User: The target is a RelE/StbE replicon stabilization toxin from a Candidatus Saccharibacteria bacterium.

Target sequence: MKAKLVFTKKAQKELGRLDAQTRKRIAIKLQYYLEQEKPLEHARPLVHSSLGSFRFRVGHYRIAFDKEGSKYVVVSVIHRKNAYKK

Starting nanobody: QVQLVESGGGSAQPGGSLRLSCAVSGSDFLIYYIGWFRQAPGKQRELVARISYAAGRTNYADSVKGRFTISRDNGWNTVYLQSNSLKPEDSAVYYCNVKLQNLLTSDEYDYWGQGTQVTVSS

Predicted structure:
């Protein structure tokens, strides 16, 4: 079963605030990870995080997501400078 | 909006070569696959070759394996089908096909080119 990339409304808004070239770069890299045999090997588990269970890294951006079966649900897209704010 | 520009069709002798190209332009879309289908008169449209856009994984029809090669440029804007050792059976209209997703809505779409004729003389 092929992995599917899905964005929450919050993640869609965060992507919409980025310039088009940056959005494209992030999307391509996320799809590249999902096309691998074991996509989660490219992700870092997040412990005790309200931002999701896993994180991909794309350049200066951190992409938090949850896995629901074959779906990878992106819940936030943030610049690494803002990743530690509470 | 996505736009497709196809080129490279025409006539060849048996054993000859043609290089088809499909240039894809637009913003805010994630391209999953780009490839070619072909349709000869009186036949159904069939897959020839397809490449996944992000990872570059390829898929070929058995009838073209070893003769056709699909590839993409470094800029990720154009996909090529290098068609070698052409046979009269390869004569058809070749259609570029792009499967993509809108990044801001997650809607999925298929786009088809207008088609380019490839004719291999017998």

Model: Every structure and effect described here is a computed prediction, with no experiment to confirm it.

User: Numbering sequentially along each chain, is L103W in the nanobody's CDR3 deleterious to binding?

Model: No, it is predicted to be neutral. Tryptophan offers a larger aromatic surface, but neither version docks reliably, so no contacts can be compared. The starting sequence remains the reference.

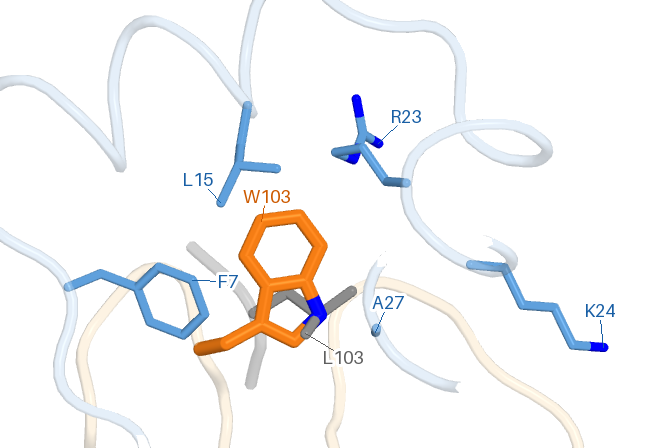
L103W near target Phe7, Leu15, Arg23, Lys24 and Ala27, with the old side chain gray, the new one orange and target residues blue. Dashes in these pictures mark polar contacts in a single prediction; the text goes by what most predictions agree on, which may be fewer bonds.

User: Might the Y33H variant, in CDR1, be expected to bind more poorly?

Model: No; predicted binding is similar. Histidine is a smaller, more polar ring, but the nanobody's placement is uncertain with either residue. Tyr33 stays.

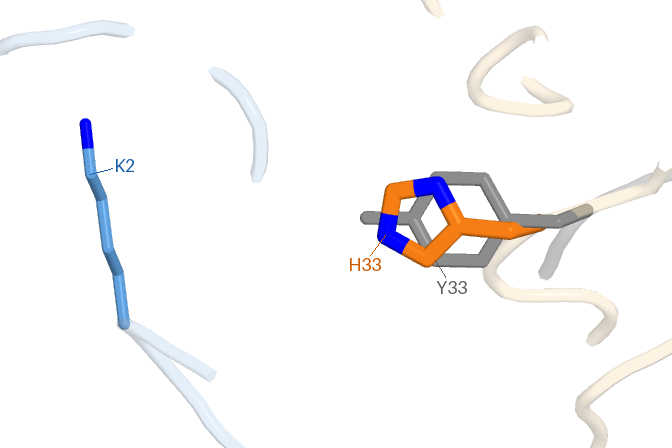
Y33H with target Lys2.

User: Any binding penalty from D28E, also in CDR1?

Model: None is predicted, and no bonus either. Glutamate carries the same charge on a longer side chain, and the binding mode is still unresolved. Asp28 stays.

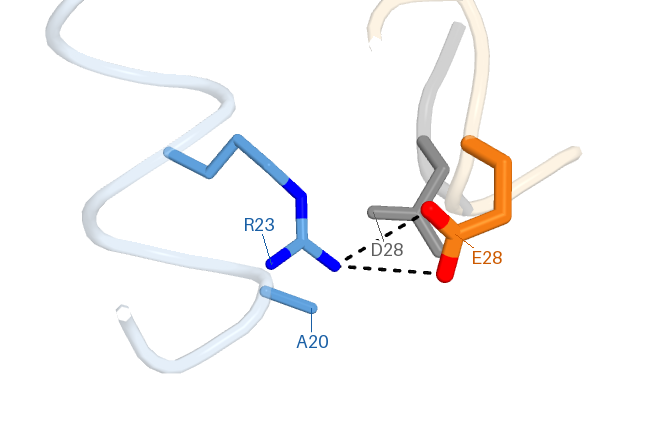
D28E with target Ala20 and Arg23.

User: Are L30K in CDR1 and L104F in CDR3 deleterious together?

Model: Yes, the pair is predicted to be deleterious. One mutation adds a positive charge and the other an aromatic ring. Without a trustworthy docked structure or either mutation alone, this design cannot show which is responsible. Neither is adopted.

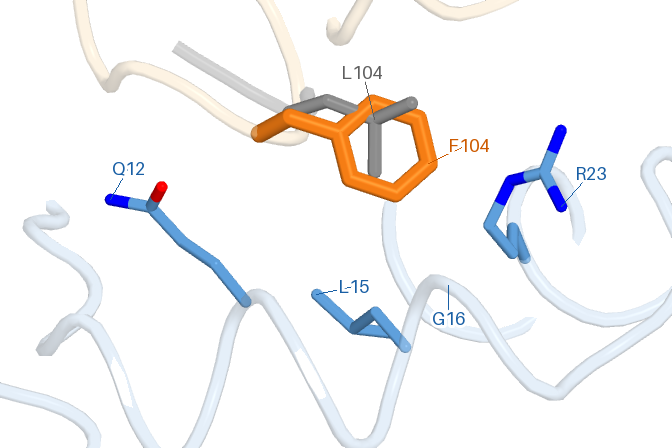
L104F with target Gln12, Leu15, Gly16 and Arg23.

User: Might Y53W, in CDR2, be expected to weaken binding?

Model: No; computed binding is about the same. One aromatic replaces another, and the complex remains too uncertain to interpret. The reference is unchanged.

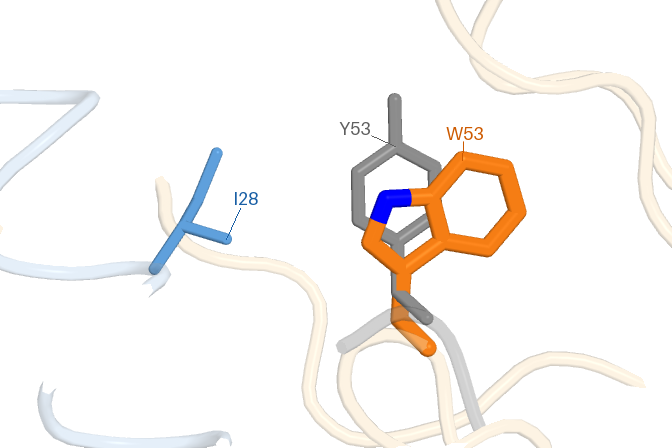
Y53W with target Ile28.

User: Any penalty from S106N in CDR3?

Model: None; it's a predicted bonus. The nanobody now takes a credible position, with its Asn106 lying against target Val6 and Phe7 and hydrogen bonding to the backbone of Phe7. Asparagine's amide reaches farther than serine's hydroxyl, which may let it anchor the loop to this target strand. This design becomes the reference.

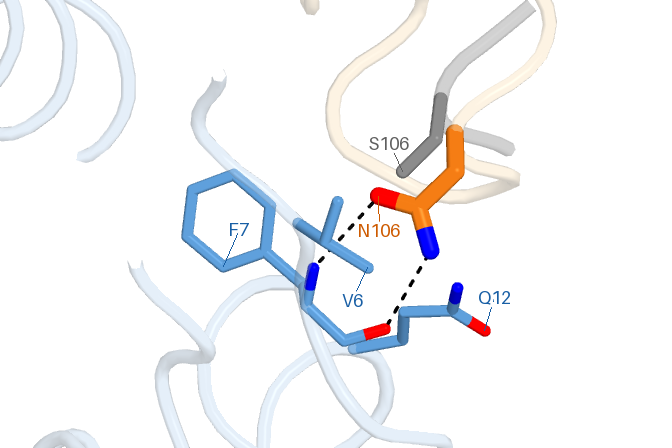
S106N with target Val6, Phe7 and Gln12.

User: Is L104F alone deleterious in that reference?

Model: No; it is predicted to be advantageous. Leu104 touches only target Leu15, whereas Phe104 spreads over Gln12, Leu15, Gly16 and Arg23, and its backbone hydrogen bonds to Gln12. The broad ring plausibly suits a helix surface left open by glycine, outweighing the loss of packing between binder Asn106 and target Phe7.

The earlier pair's decline may therefore reflect L30K, though that design also lacks Asn106. L104F joins the reference.

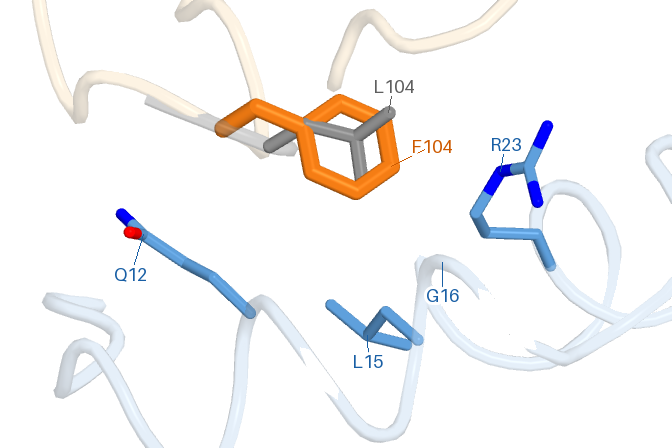
L104F with target Gln12, Leu15, Gly16 and Arg23.

User: Might the S52T variant, in CDR2, bind more poorly?

Model: No; binding is expected to be similar. Serine and threonine both offer a hydroxyl that hydrogen bonds to target Glu35, and the added methyl makes no evident difference. Ser52 stays.

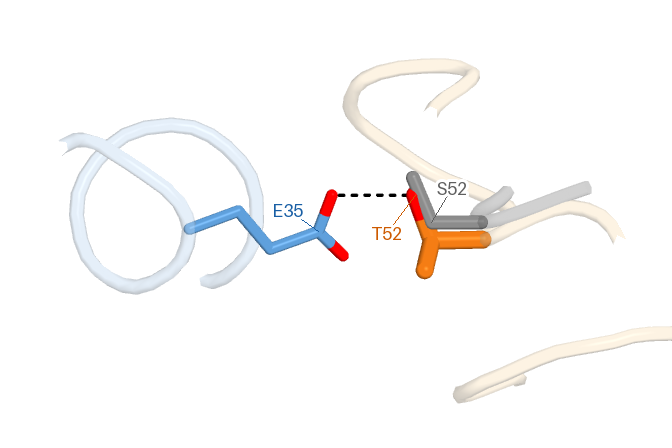
S52T with target Glu35.

User: Any penalty from L100A with Q101M, both in CDR3?

Model: None; the prediction is a bonus. Binder position 100 has no persistent target contact as leucine or alanine. Gln101 hydrogen bonds to the backbone of target Leu5, while Met101 gives that up to rest against Phe7. Flexible, nonpolar methionine is a natural partner for an aromatic ring, but the smaller Ala100 could also help the loop settle, so the credit cannot be divided. Both enter the reference.

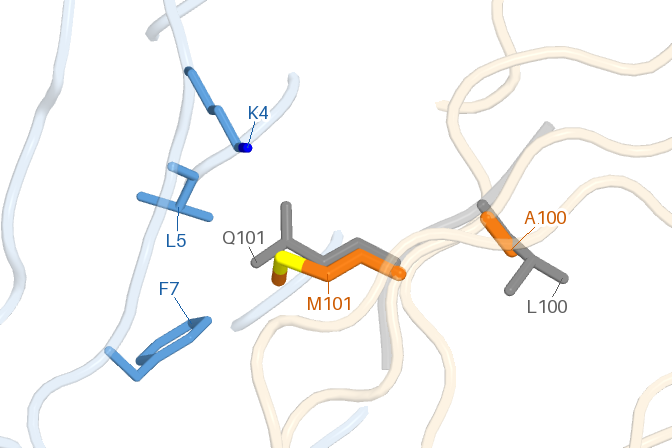
Q101M and L100A with target Lys4, Leu5 and Phe7.

User: Is L30I in CDR1, combined with A54N in CDR2, deleterious?

Model: Yes, it is predicted to be. Ile30 keeps leucine's contacts with target Ala27 and Gln31 and adds Leu5. Ala54 sits against target Gln31 and Tyr32, but Asn54 instead meets Leu34 and Glu35 and hydrogen bonds to the backbone of Ala3.

The surroundings shift too. Binder Met101 reaches target Leu5, and the backbone of binder Leu103 bonds to Gln12. However, binder Tyr32, Ser52 and Tyr53 lose their respective contacts with target Gln31, Glu35 and Ile28. That disturbed fit along the helix may explain the decline, though neither mutation is isolated. Both are dropped.

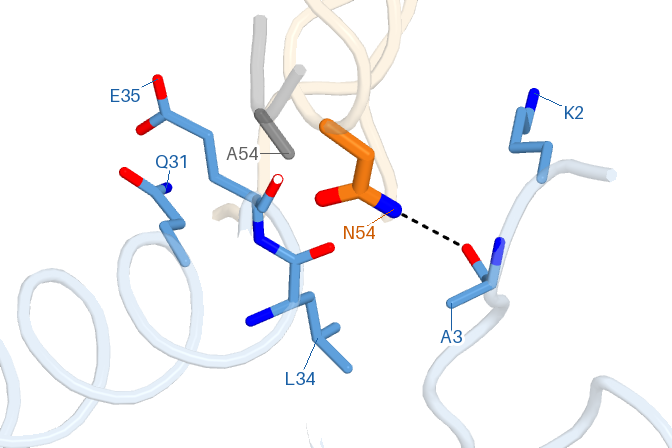
A54N with target Lys2, Ala3, Gln31, Leu34 and Glu35, the old binder laid onto the new pose.

User: Might F104S, in CDR3, be expected to bind more poorly?

Model: Yes, much poorer binding is expected. Ser104 keeps the backbone hydrogen bond to target Gln12 but loses all the ring's packing against Gln12, Leu15, Gly16 and Arg23. With phenylalanine also outperforming leucine, broad nonpolar coverage appears to be what matters here. Phe104 stays.

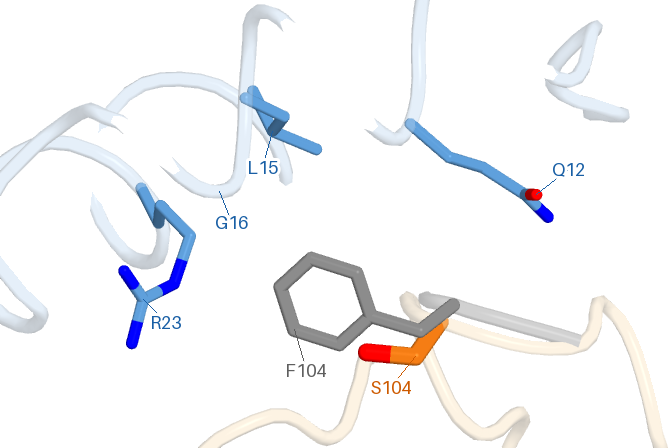
F104S with target Gln12, Leu15, Gly16 and Arg23.

User: Any penalty from A100I with T105G in CDR3?

Model: Yes, a large predicted penalty. Position 100 still makes no lasting target contact, and position 105 only grazes target Gln12 as either threonine or glycine, so direct contacts explain little. Elsewhere, binder Phe104 loses its backbone hydrogen bond to Gln12, while binder Trp76 picks up target Ile28. A bulky, branched isoleucine or a flexible glycine could unsettle the loop, but their effects cannot be separated. The reference stands.

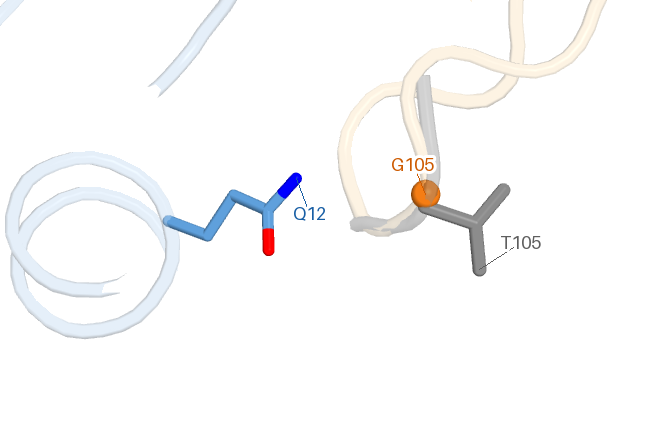
T105G with target Gln12.

User: Is L30F, in CDR1, deleterious?

Model: Yes, it is computed to be deleterious. Phe30 retains contact with target Ala27 and Gln31 and extends to the target's Leu5 and Leu30. The backbones of binder Ile31 and Tyr32 gain hydrogen bonds to Gln31, but that tyrosine no longer packs against it. The rigid ring may push CDR1 into a less suitable arrangement despite the extra contacts. The binder keeps Leu30.

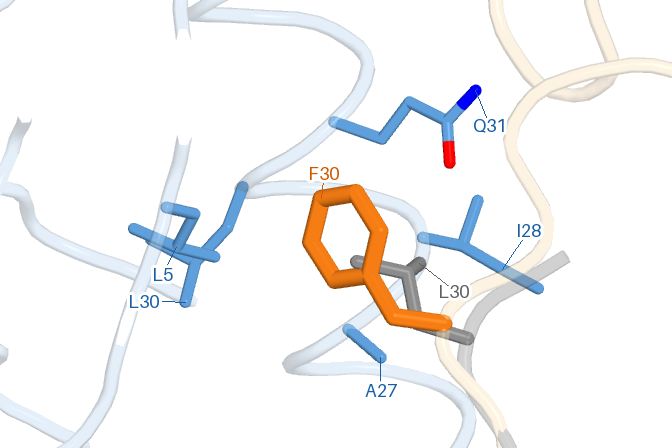
L30F with target Leu5, Ala27, Ile28, Leu30 and Gln31.

User: Might a variant with D28E and L30M, both in CDR1, bind more poorly?

Model: No; it should bind similarly, according to the prediction. Asp28 forms a salt bridge with target Arg23, which the longer Glu28 fails to maintain. Met30 keeps the contacts with target Ala27 and Gln31 and also reaches Leu5 and Phe7. Added packing may offset the lost bridge, or both changes may matter little. Neither is carried forward.

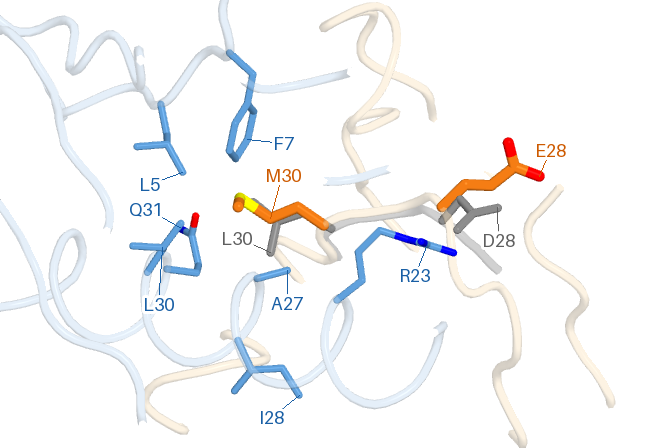
L30M and D28E with target Leu5, Phe7, Arg23, Ala27, Ile28, Leu30 and Gln31.

User: Any penalty from S52I in CDR2?

Model: Yes, a penalty is predicted. Ile52 touches target Glu35 but cannot hydrogen bond to it as serine does. Binder Arg57 also loses its bond to the Glu35 backbone, although binder Trp76 gains contact with target Ile28. Since threonine is branched too and is tolerated, the missing hydroxyl is a likely cause, perhaps along with the extra bulk. Ser52 stays.

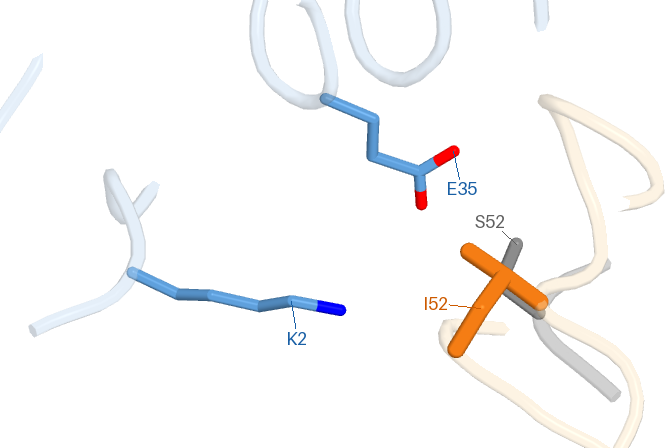
S52I with target Lys2 and Glu35.

User: Is M101F, in CDR3, deleterious?

Model: Yes, the prediction is unfavorable. Both side chains lie against target Phe7. Binder Tyr33 even gains contact with target Met1, and the backbone of binder Leu103 bonds to Gln12, so the contacts do not explain the decline. Methionine may simply adapt to the space better than a rigid ring. Met101 stays.

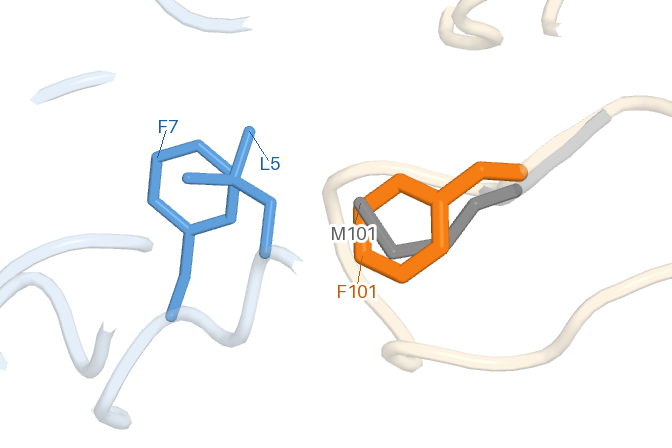
M101F with target Leu5 and Phe7.

User: Which design is best overall, and what does this target want from a binder?

Model: The best carries L100A, Q101M, L104F and S106N. It is predicted to bind far better than the starting nanobody, with moderate confidence in the modelled interface.

Final sequence: QVQLVESGGGSAQPGGSLRLSCAVSGSDFLIYYIGWFRQAPGKQRELVARISYAAGRTNYADSVKGRFTISRDNGWNTVYLQSNSLKPEDSAVYYCNVKAMNLFTNDEYDYWGQGTQVTVSS

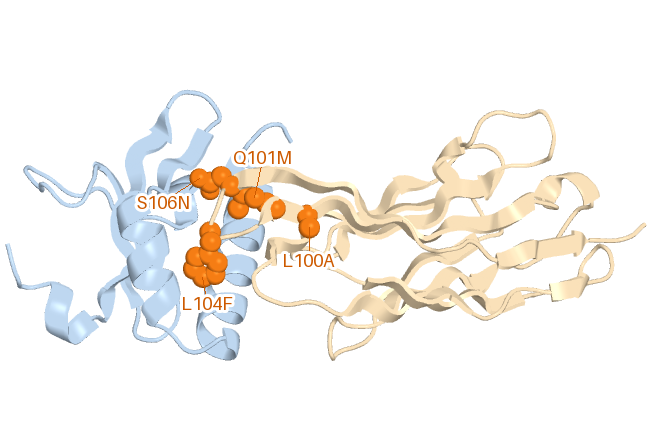
The whole final complex, with the target pale blue, the binder pale orange and side chains that differ from the start as orange spheres.

In CDR3, the predictions favor a broad aromatic at 104, covering target Gln12, Leu15, Gly16 and Arg23, and asparagine at 106, bonding to the backbone of target Phe7. They prefer flexible methionine at 101 against Phe7, in the company of Ala100 and Thr105. Binder Leu103 adds nonpolar contact with target Phe7, Arg23 and Ala27, and binder Glu108 forms a salt bridge with target Lys4, though that bridge's value is untested.

In CDR2, they favor a small hydroxyl side chain, serine or threonine, at 52 facing target Glu35. Binder Ala55 and Arg57 also hydrogen bond to that glutamate, while binder Tyr53 and Ala54 cover the helix at Ile28, Gln31 and Tyr32. In CDR1, leucine at 30 suits target Ala27 and Gln31, binder Tyr32 also rests against Gln31, and Asp28 pairs with target Arg23.

The predictions argue against serine at binder position 104, isoleucine at 52 and phenylalanine at 30 or 101. They also disfavor the pairs L30I with A54N and, strongly, A100I with T105G, and cast some doubt on lysine at 30. Extra contacts alone are a poor guide: the favored designs combine close nonpolar fit with hydrogen bonds to the target's Phe7 backbone, Gln12 and Glu35.